# Shaping a Minibinder for a HEPN Domain, Problem by Problem

How can one small protein grip a surface that is greasy in some places, polar in others and dotted with positive charge? That is the puzzle set by this target, a HEPN domain-containing protein from Campylobacterota. The sequence used may be a single domain of it.

Target: MKTGLTLLCTMRGTKGKFCMNKSEIKNSTDMFLYKAIVDLNSAKYLLEAFNEDKIDIDIEKIYFELQQSAEKLLKSILSKHAIIFPKSHDIEQLVDICRLNGIVLTDDIEMLIELSDYAVEGRYSIIHDDLNESEKYIEIIEKLLKHA

The binder is a 74-residue minibinder.

Starting design: SLREIADSMSDDETAEAQRAFFEANRRKEEGEEVEAAVSEITSPLALIVGRAAARVVESGDLDAFEEMHDILYN

Structure prediction before any mutation:
Amino acid sequence: MKTGLTLLCTMRGTKGKFCMNKSEIKNSTDMFLYKAIVDLNSAKYLLEAFNEDKIDIDIEKIYFELQQSAEKLLKSILSKHAIIFPKSHDIEQLVDICRLNGIVLTDDIEMLIELSDYAVEGRYSIIHDDLNESEKYIEIIEKLLKHA
Amino acid sequence: SLREIADSMSDDETAEAQRAFFEANRRKEEGEEVEAAVSEITSPLALIVGRAAARVVESGDLDAFEEMHDILYN
């Protein structure tokens, strides 16, 4: 089993939380992966606290953390394959680069493209303020983490 | 500052520096001379950033590595 990749902290009583020891970071692939996991866990904590009425939070802040996680995870994948990419916050662009280089991604990756709107200024439609969408994006990111 | 230099670089110059950072990490893991990672850089700006990146990799300083990673990719 590879150290520094998508490791579960524990399979019991922790709900399958992803974690990575910061001391195991050896390259940019590891750094992107570490930061993607941190952002995913931040989004999950915010969503859980919101659902439990512990905080008053704008749902778009959760989507921002999920966009950051997806972006960094795609960059980790590109880095793992030694593929150069621009400084980009556009998930669609990063997915296109992966595909142009023959990288096979999970089949629901297209749904993450909607998160790109949150990379710029963080001011997007309140009309789509649906907590069910947050959980769906979390599931897609976790599926990609397991695949990577 | 190094960040200001990196922010002023073109996409091609940024790619040169990123490539050197990646190569520096590969060389360190394989026990090769890390400084040689910058040997193919052609842009003066990319060379400045690439040399700094190689020194950070060689140092083994995780905090400096995180800062260099941020400079090159964000």

On the target, M31, F32, A82, I84 and F85 offer hydrophobic contact, N27 and S28 offer polar groups, and K22 and K35 carry positive charge. The binder meets them mainly with its helices 2 and 5.

No binding was measured here: structures and outcomes alike come from computer prediction. Each step tests one mutation on the working design, which changes only when the mutant ranks better.

## Step 1: H to F at position 69

Problem: Binder residue 69 sits on helix 5. What happens if its polar aromatic ring becomes a purely hydrophobic one?

Solution: The mutation is predicted to be neutral, so the working design keeps H69. H69 hydrogen-bonds to the target's S28 and touches S28, M31 and F32. F69 loses the hydrogen bond, keeps those contacts and adds K35. The added contact may offset the lost bond.

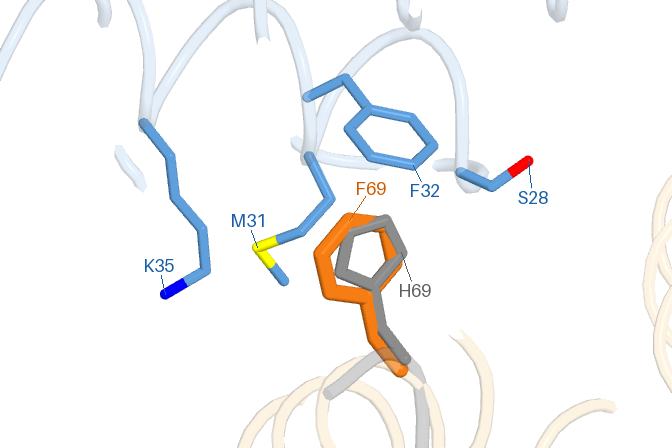
H69F on the binder, old side chain in gray and new one in orange, with target residues S28, M31, F32 and K35 in blue. In every panel, a dashed line is a polar contact in that particular model; the text goes by what most predictions agree on, which may be fewer bonds.

## Step 2: Y to V at position 73

Problem: Near the end of helix 5, what if tyrosine gives way to the smaller, non-aromatic valine?

Solution: V73 is predicted to be deleterious, and Y73 stays. The tyrosine rests against the target's F32 and F85, whereas valine reaches only F32. Elsewhere, binder residue F65 gains contact with S28 while F22 loses A82. Valine is probably too small to cover both phenylalanines.

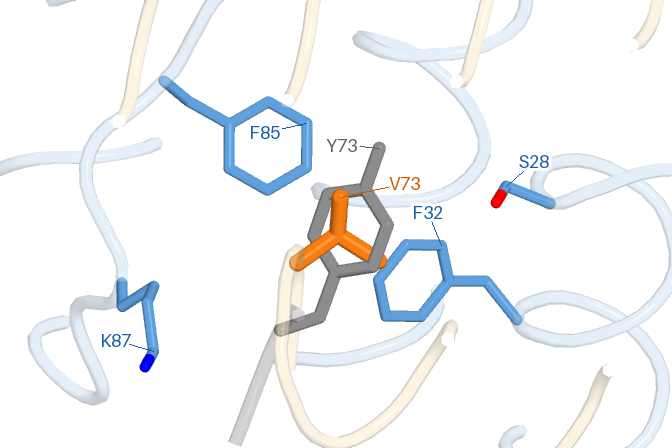
Y73V on the binder, beside target residues S28, F32, F85 and K87.

## Step 3: Q to K at position 18

Problem: Position 18 is on helix 2. Can a neutral polar side chain be exchanged for a positively charged one?

Solution: This mutation ranks far worse and is dropped. Yet the modelled contacts look richer: Q18 only grazes the target's I84 and F85, while K18 lies against I84 and hydrogen-bonds to the backbone of F85. The contacts do not explain the result, a reminder that more of them need not mean a better design.

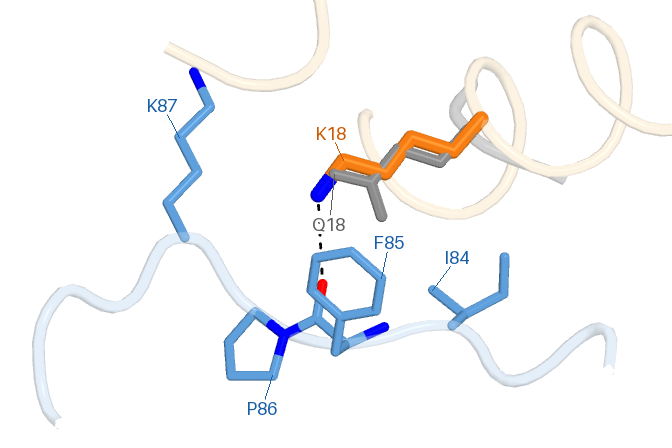
Q18K on the binder, beside target residues I84, F85, P86 and K87.

## Step 4: N to W at position 25

Problem: Also on helix 2, what does a small polar asparagine gain or lose by becoming a bulky tryptophan?

Solution: W25 is computed to be unfavorable, so N25 remains. Both residues touch the target's N27, and tryptophan even adds a hydrogen bond to the backbone of K26. A large, mostly hydrophobic ring may simply be a poor match for these polar surroundings.

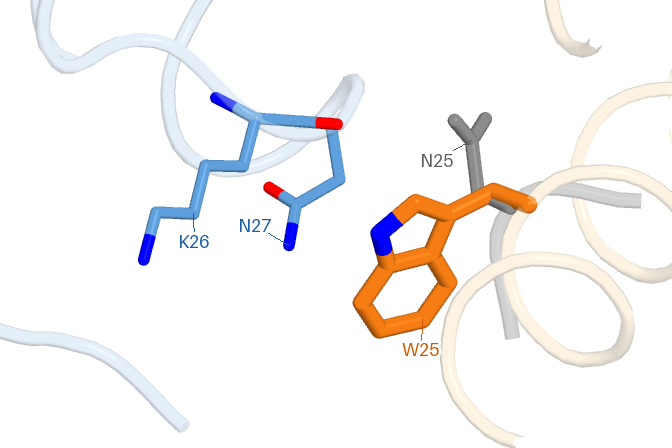
N25W on the binder, beside target residues K26 and N27.

## Step 5: Y to A at position 73

Problem: Back at position 73, what if the side chain is cut down to alanine's single methyl group?

Solution: The mutation is predicted to be damaging, and the working design is unchanged. A73 still meets the target's F32 but not F85, just as valine did. Other binder residues shift too: Q18 gains contact with I84 and a hydrogen bond to F85's backbone, and F22 trades A82 for S28. These gains evidently don't make up for the change, perhaps because the tyrosine's broad aromatic surface is missing.

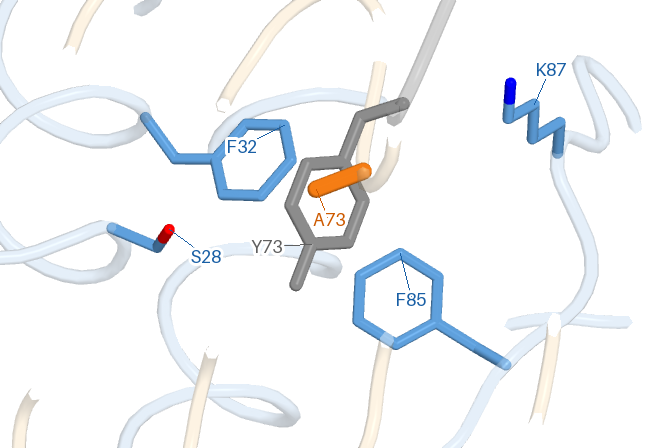
Y73A on the binder, beside target residues S28, F32, F85 and K87.

## Step 6: E to P at position 66

Problem: On helix 5, can a negatively charged glutamate be replaced by proline?

Solution: P66 ranks far worse, and E66 is retained. The glutamate forms salt bridges with the target's K22 and K35 and also touches M31. With proline, the model no longer places the binder with confidence. Proline has no charge and tends to disrupt helices, so either property could be to blame.

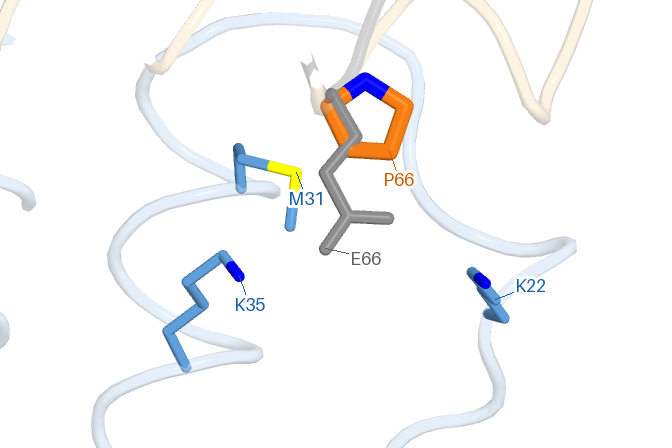
E66P on the binder, beside target residues K22, M31 and K35.

## Step 7: F to L at position 65

Problem: Next door on helix 5, will leucine, still hydrophobic but not aromatic, do the job of phenylalanine?

Solution: The mutation is predicted to be strongly deleterious, so F65 stays. The phenylalanine lies against the target's I25, N27 and M31. Once it is leucine, the predicted binding arrangement is no longer reliable. The likely lesson is that greasiness alone is not enough here, and that the larger aromatic ring matters.

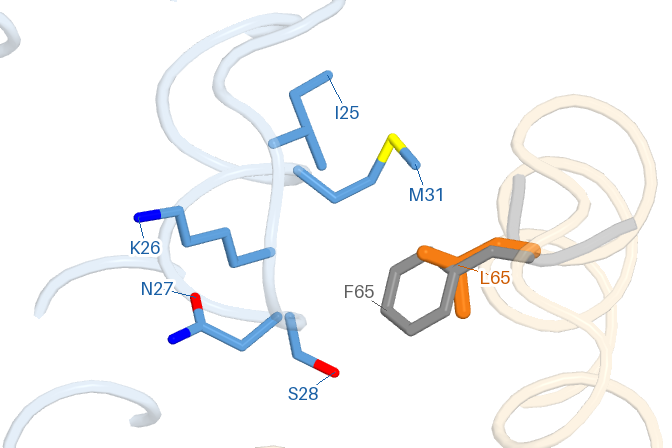
F65L on the binder, beside target residues I25, K26, N27, S28 and M31.

## Step 8: F to M at position 22

Problem: On helix 2, what if a rigid aromatic ring becomes methionine's flexible hydrophobic chain?

Solution: M22 is predicted to be beneficial, and it enters the working design. F22 touches only the target's A82, while M22 reaches both A82 and I84. A flexible chain may settle more easily across these two hydrophobic residues.

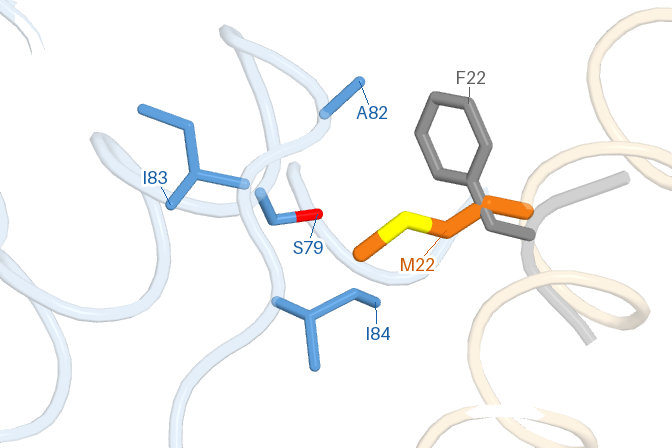
F22M on the binder, beside target residues S79, A82, I83 and I84.

## Step 9: E to D at position 29

Problem: With M22 in place, does it matter if the acid at position 29 of helix 2 is one carbon shorter?

Solution: The change is predicted to be neutral, and E29 is kept. In the working design E29 makes only slight contact with the target's K26 and N27, and D29 makes no lasting contact at all. With so little to lose, a small effect is unsurprising.

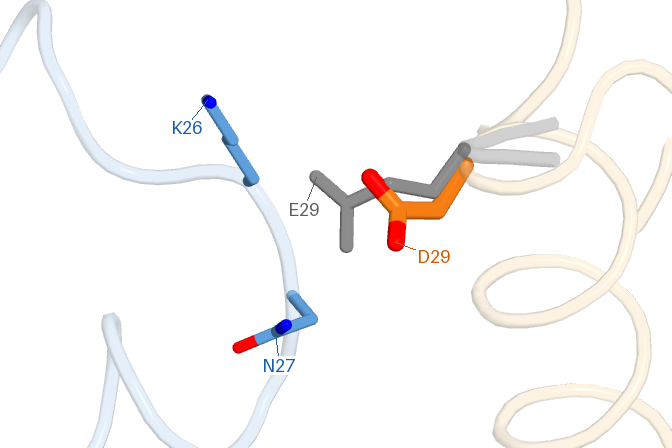
E29D on the binder, beside target residues K26 and N27.

## Step 10: H to E at position 69

Problem: Position 69 returns, this time with a negatively charged side chain. Is that acceptable?

Solution: E69 is predicted to be tolerated, ranking about level with H69, which stays. Both hydrogen-bond to the target's S28 and touch S28, M31 and F32. Around them, E66 loses its salt bridge with K22 and Y73 loses S28, while L62 gains M31, Q18 gains a hydrogen bond to F85's backbone and Y73's own backbone bonds to K75. These gains and losses may roughly cancel.

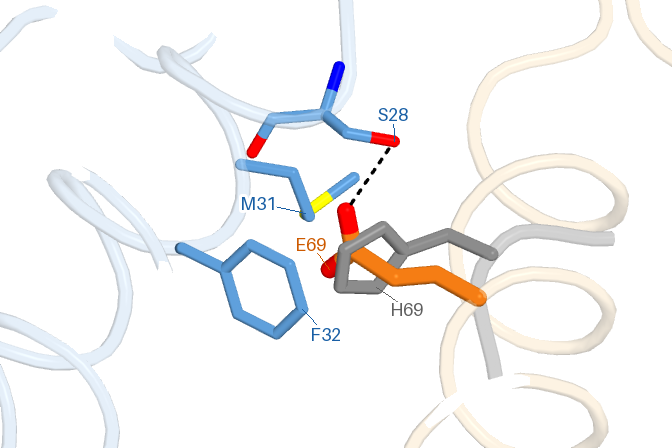
H69E on the binder, beside target residues S28, M31 and F32.

## Step 11: M to V at position 22

Problem: Can the newly installed methionine be shortened to valine and remain hydrophobic?

Solution: V22 ranks worse, so M22 remains. Methionine's contacts with the target's A82 and I84 both disappear, and valine finds no steady replacement. Its side chain is probably too short to reach them.

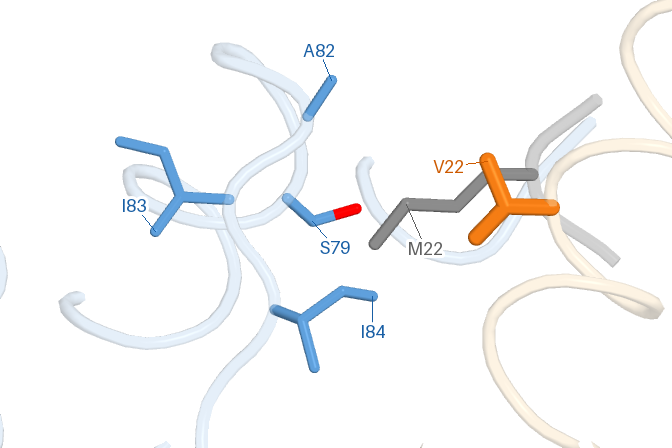
M22V on the binder, beside target residues S79, A82, I83 and I84.

## Step 12: N to E at position 25

Problem: Tryptophan has been tried at position 25. What about a longer, negatively charged side chain?

Solution: E25 is predicted to be advantageous and joins M22 in the working design. N25 touches only the target's N27. E25 touches N27 and S28, and hydrogen-bonds to S28 itself and to its backbone. In exchange, H69 gives up its hydrogen bond to S28 and Y73 its contact there. A longer polar side chain seems to suit this polar patch.

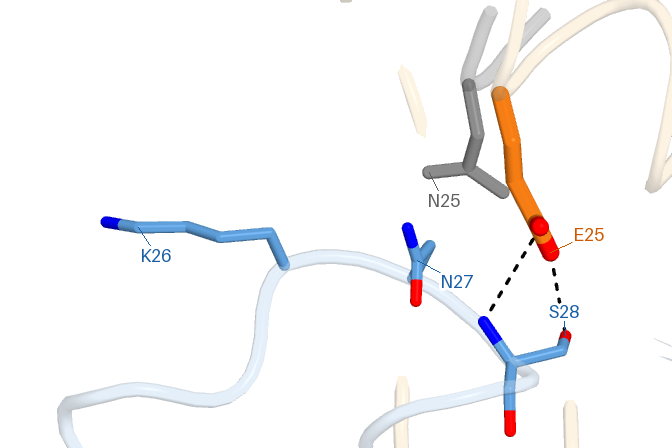
N25E on the binder, beside target residues K26, N27 and S28.

## Step 13: I to R at position 48

Problem: On helix 4, what does swapping a hydrophobic residue for a charged one do?

Solution: The mutation is predicted to be neutral, and I48 stays. Neither residue has steady contact with the target, which fits the lack of effect.

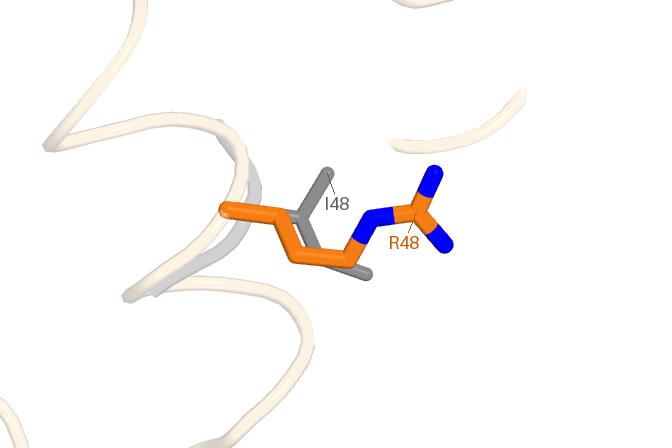
I48R on the binder, with no target residue close enough to be drawn.

## Step 14: I to T at position 41

Problem: Position 41 lies in a loop. Does a more polar side chain change anything?

Solution: T41 ranks about the same as I41, which is retained. Again, neither side chain steadily touches the target.

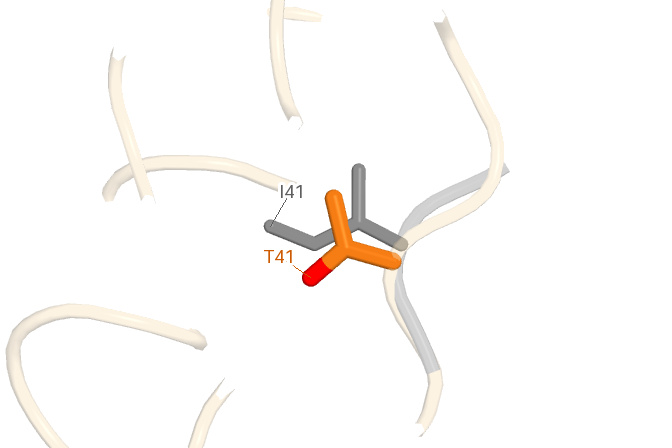
I41T on the binder, with no target residue close enough to be drawn.

## Step 15: R to E at position 55

Problem: Can the charge on this helix 4 residue be reversed?

Solution: The reversal is predicted to be tolerated, with no gain, so R55 is kept. Without steady target contact before or after, the new charge has no evident partner to help or repel.

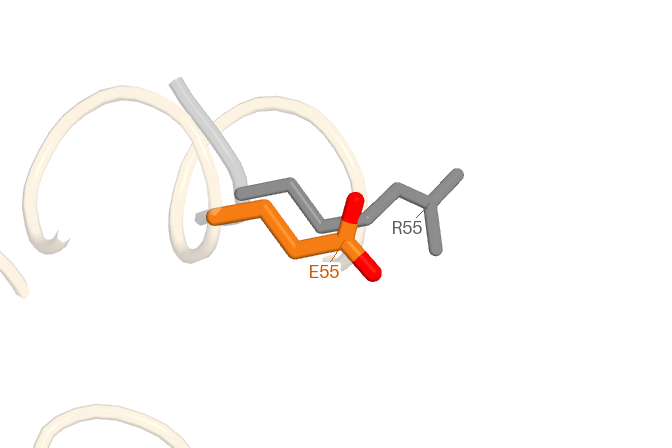
R55E on the binder, with no target residue close enough to be drawn.

## Step 16: E to F at position 25

Problem: Could a hydrophobic ring replace the glutamate now at position 25?

Solution: F25 is predicted to be highly damaging, and E25 stays. The ring touches the target's K26 and N27, but E25's contact and hydrogen bonds with S28 vanish. H69 regains its bond to S28 and F65 gains I25, while M22 loses A82. As with tryptophan, a hydrophobic ring appears ill suited to this polar spot.

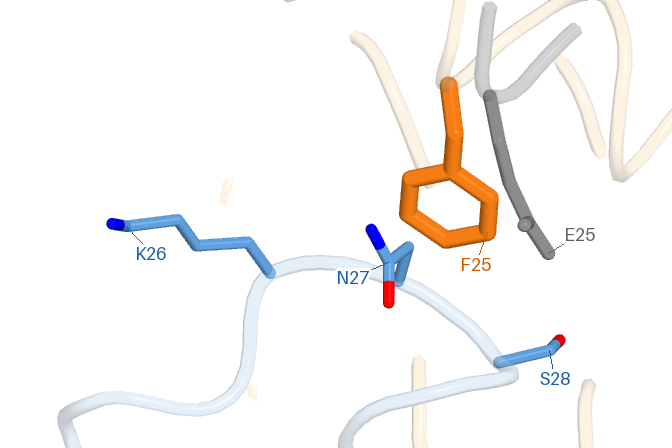
E25F on the binder, beside target residues K26, N27 and S28.

## Step 17: A to E at position 15

Problem: On helix 2, can a tiny alanine become a long, charged glutamate?

Solution: E15 is predicted to be neutral, leaving A15 in place. Alanine barely meets the target's I84, and glutamate makes fuller contact. Touching a hydrophobic residue with a charged chain may bring little benefit.

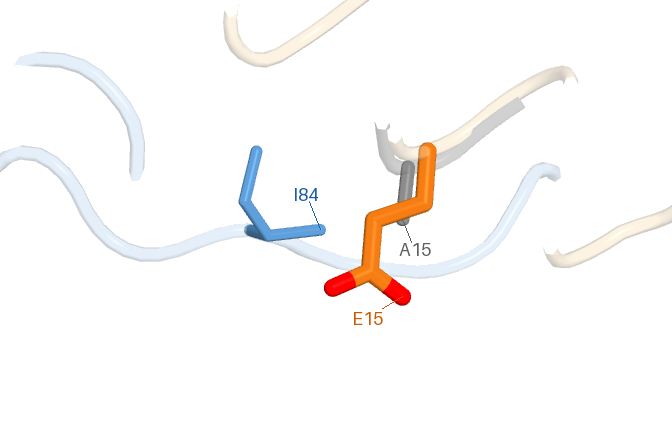
A15E on the binder, beside target residue I84.

## The final design

The best design carries two mutations, F22M and N25E, and is predicted to rank far better than the start.

Final design: SLREIADSMSDDETAEAQRAFMEAERRKEEGEEVEAAVSEITSPLALIVGRAAARVVESGDLDAFEEMHDILYN

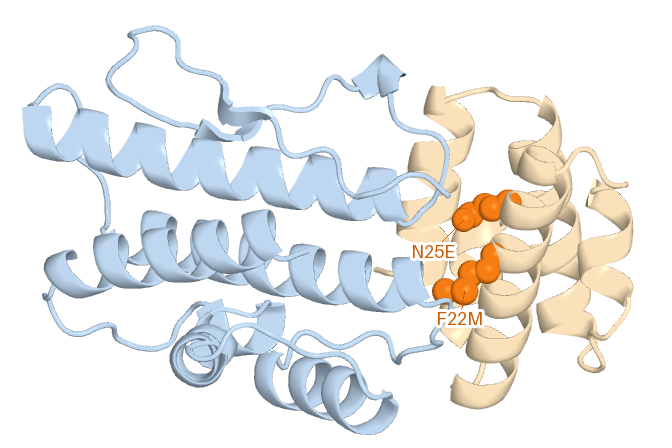
The whole final complex, with the target in pale blue, the binder in pale orange and the side chains that differ from the start as orange spheres.

## What this target wants from a binder

The predictions favor aromatic side chains at two helix 5 positions: F65, against the target's N27, S28 and M31, and Y73, spanning F32 and F85. Smaller hydrophobic replacements rank worse at both. Between them, E66 faces the lysines K22 and K35. An acid looks sensible there, but only proline was tried, so the value of its charge remains unseparated from the need for an intact helix.

On helix 2, position 22 favors a long, flexible hydrophobic chain that reaches A82 and I84; methionine ranks above both phenylalanine and valine. Position 25 wants a polar side chain able to engage S28, with glutamate best of those tried and large aromatic rings best avoided. Lysine at position 18 is also worth avoiding, though the reason is unclear.

Position 69 is more forgiving: histidine, phenylalanine and glutamate rank alike, and all touch S28, M31 and F32. The changes tried at positions 15, 29, 41, 48 and 55 matter little. L62, against K22 and I25, and I71, whose backbone bonds to K87, also belong to the predicted interface, but neither was mutated, so their importance remains open.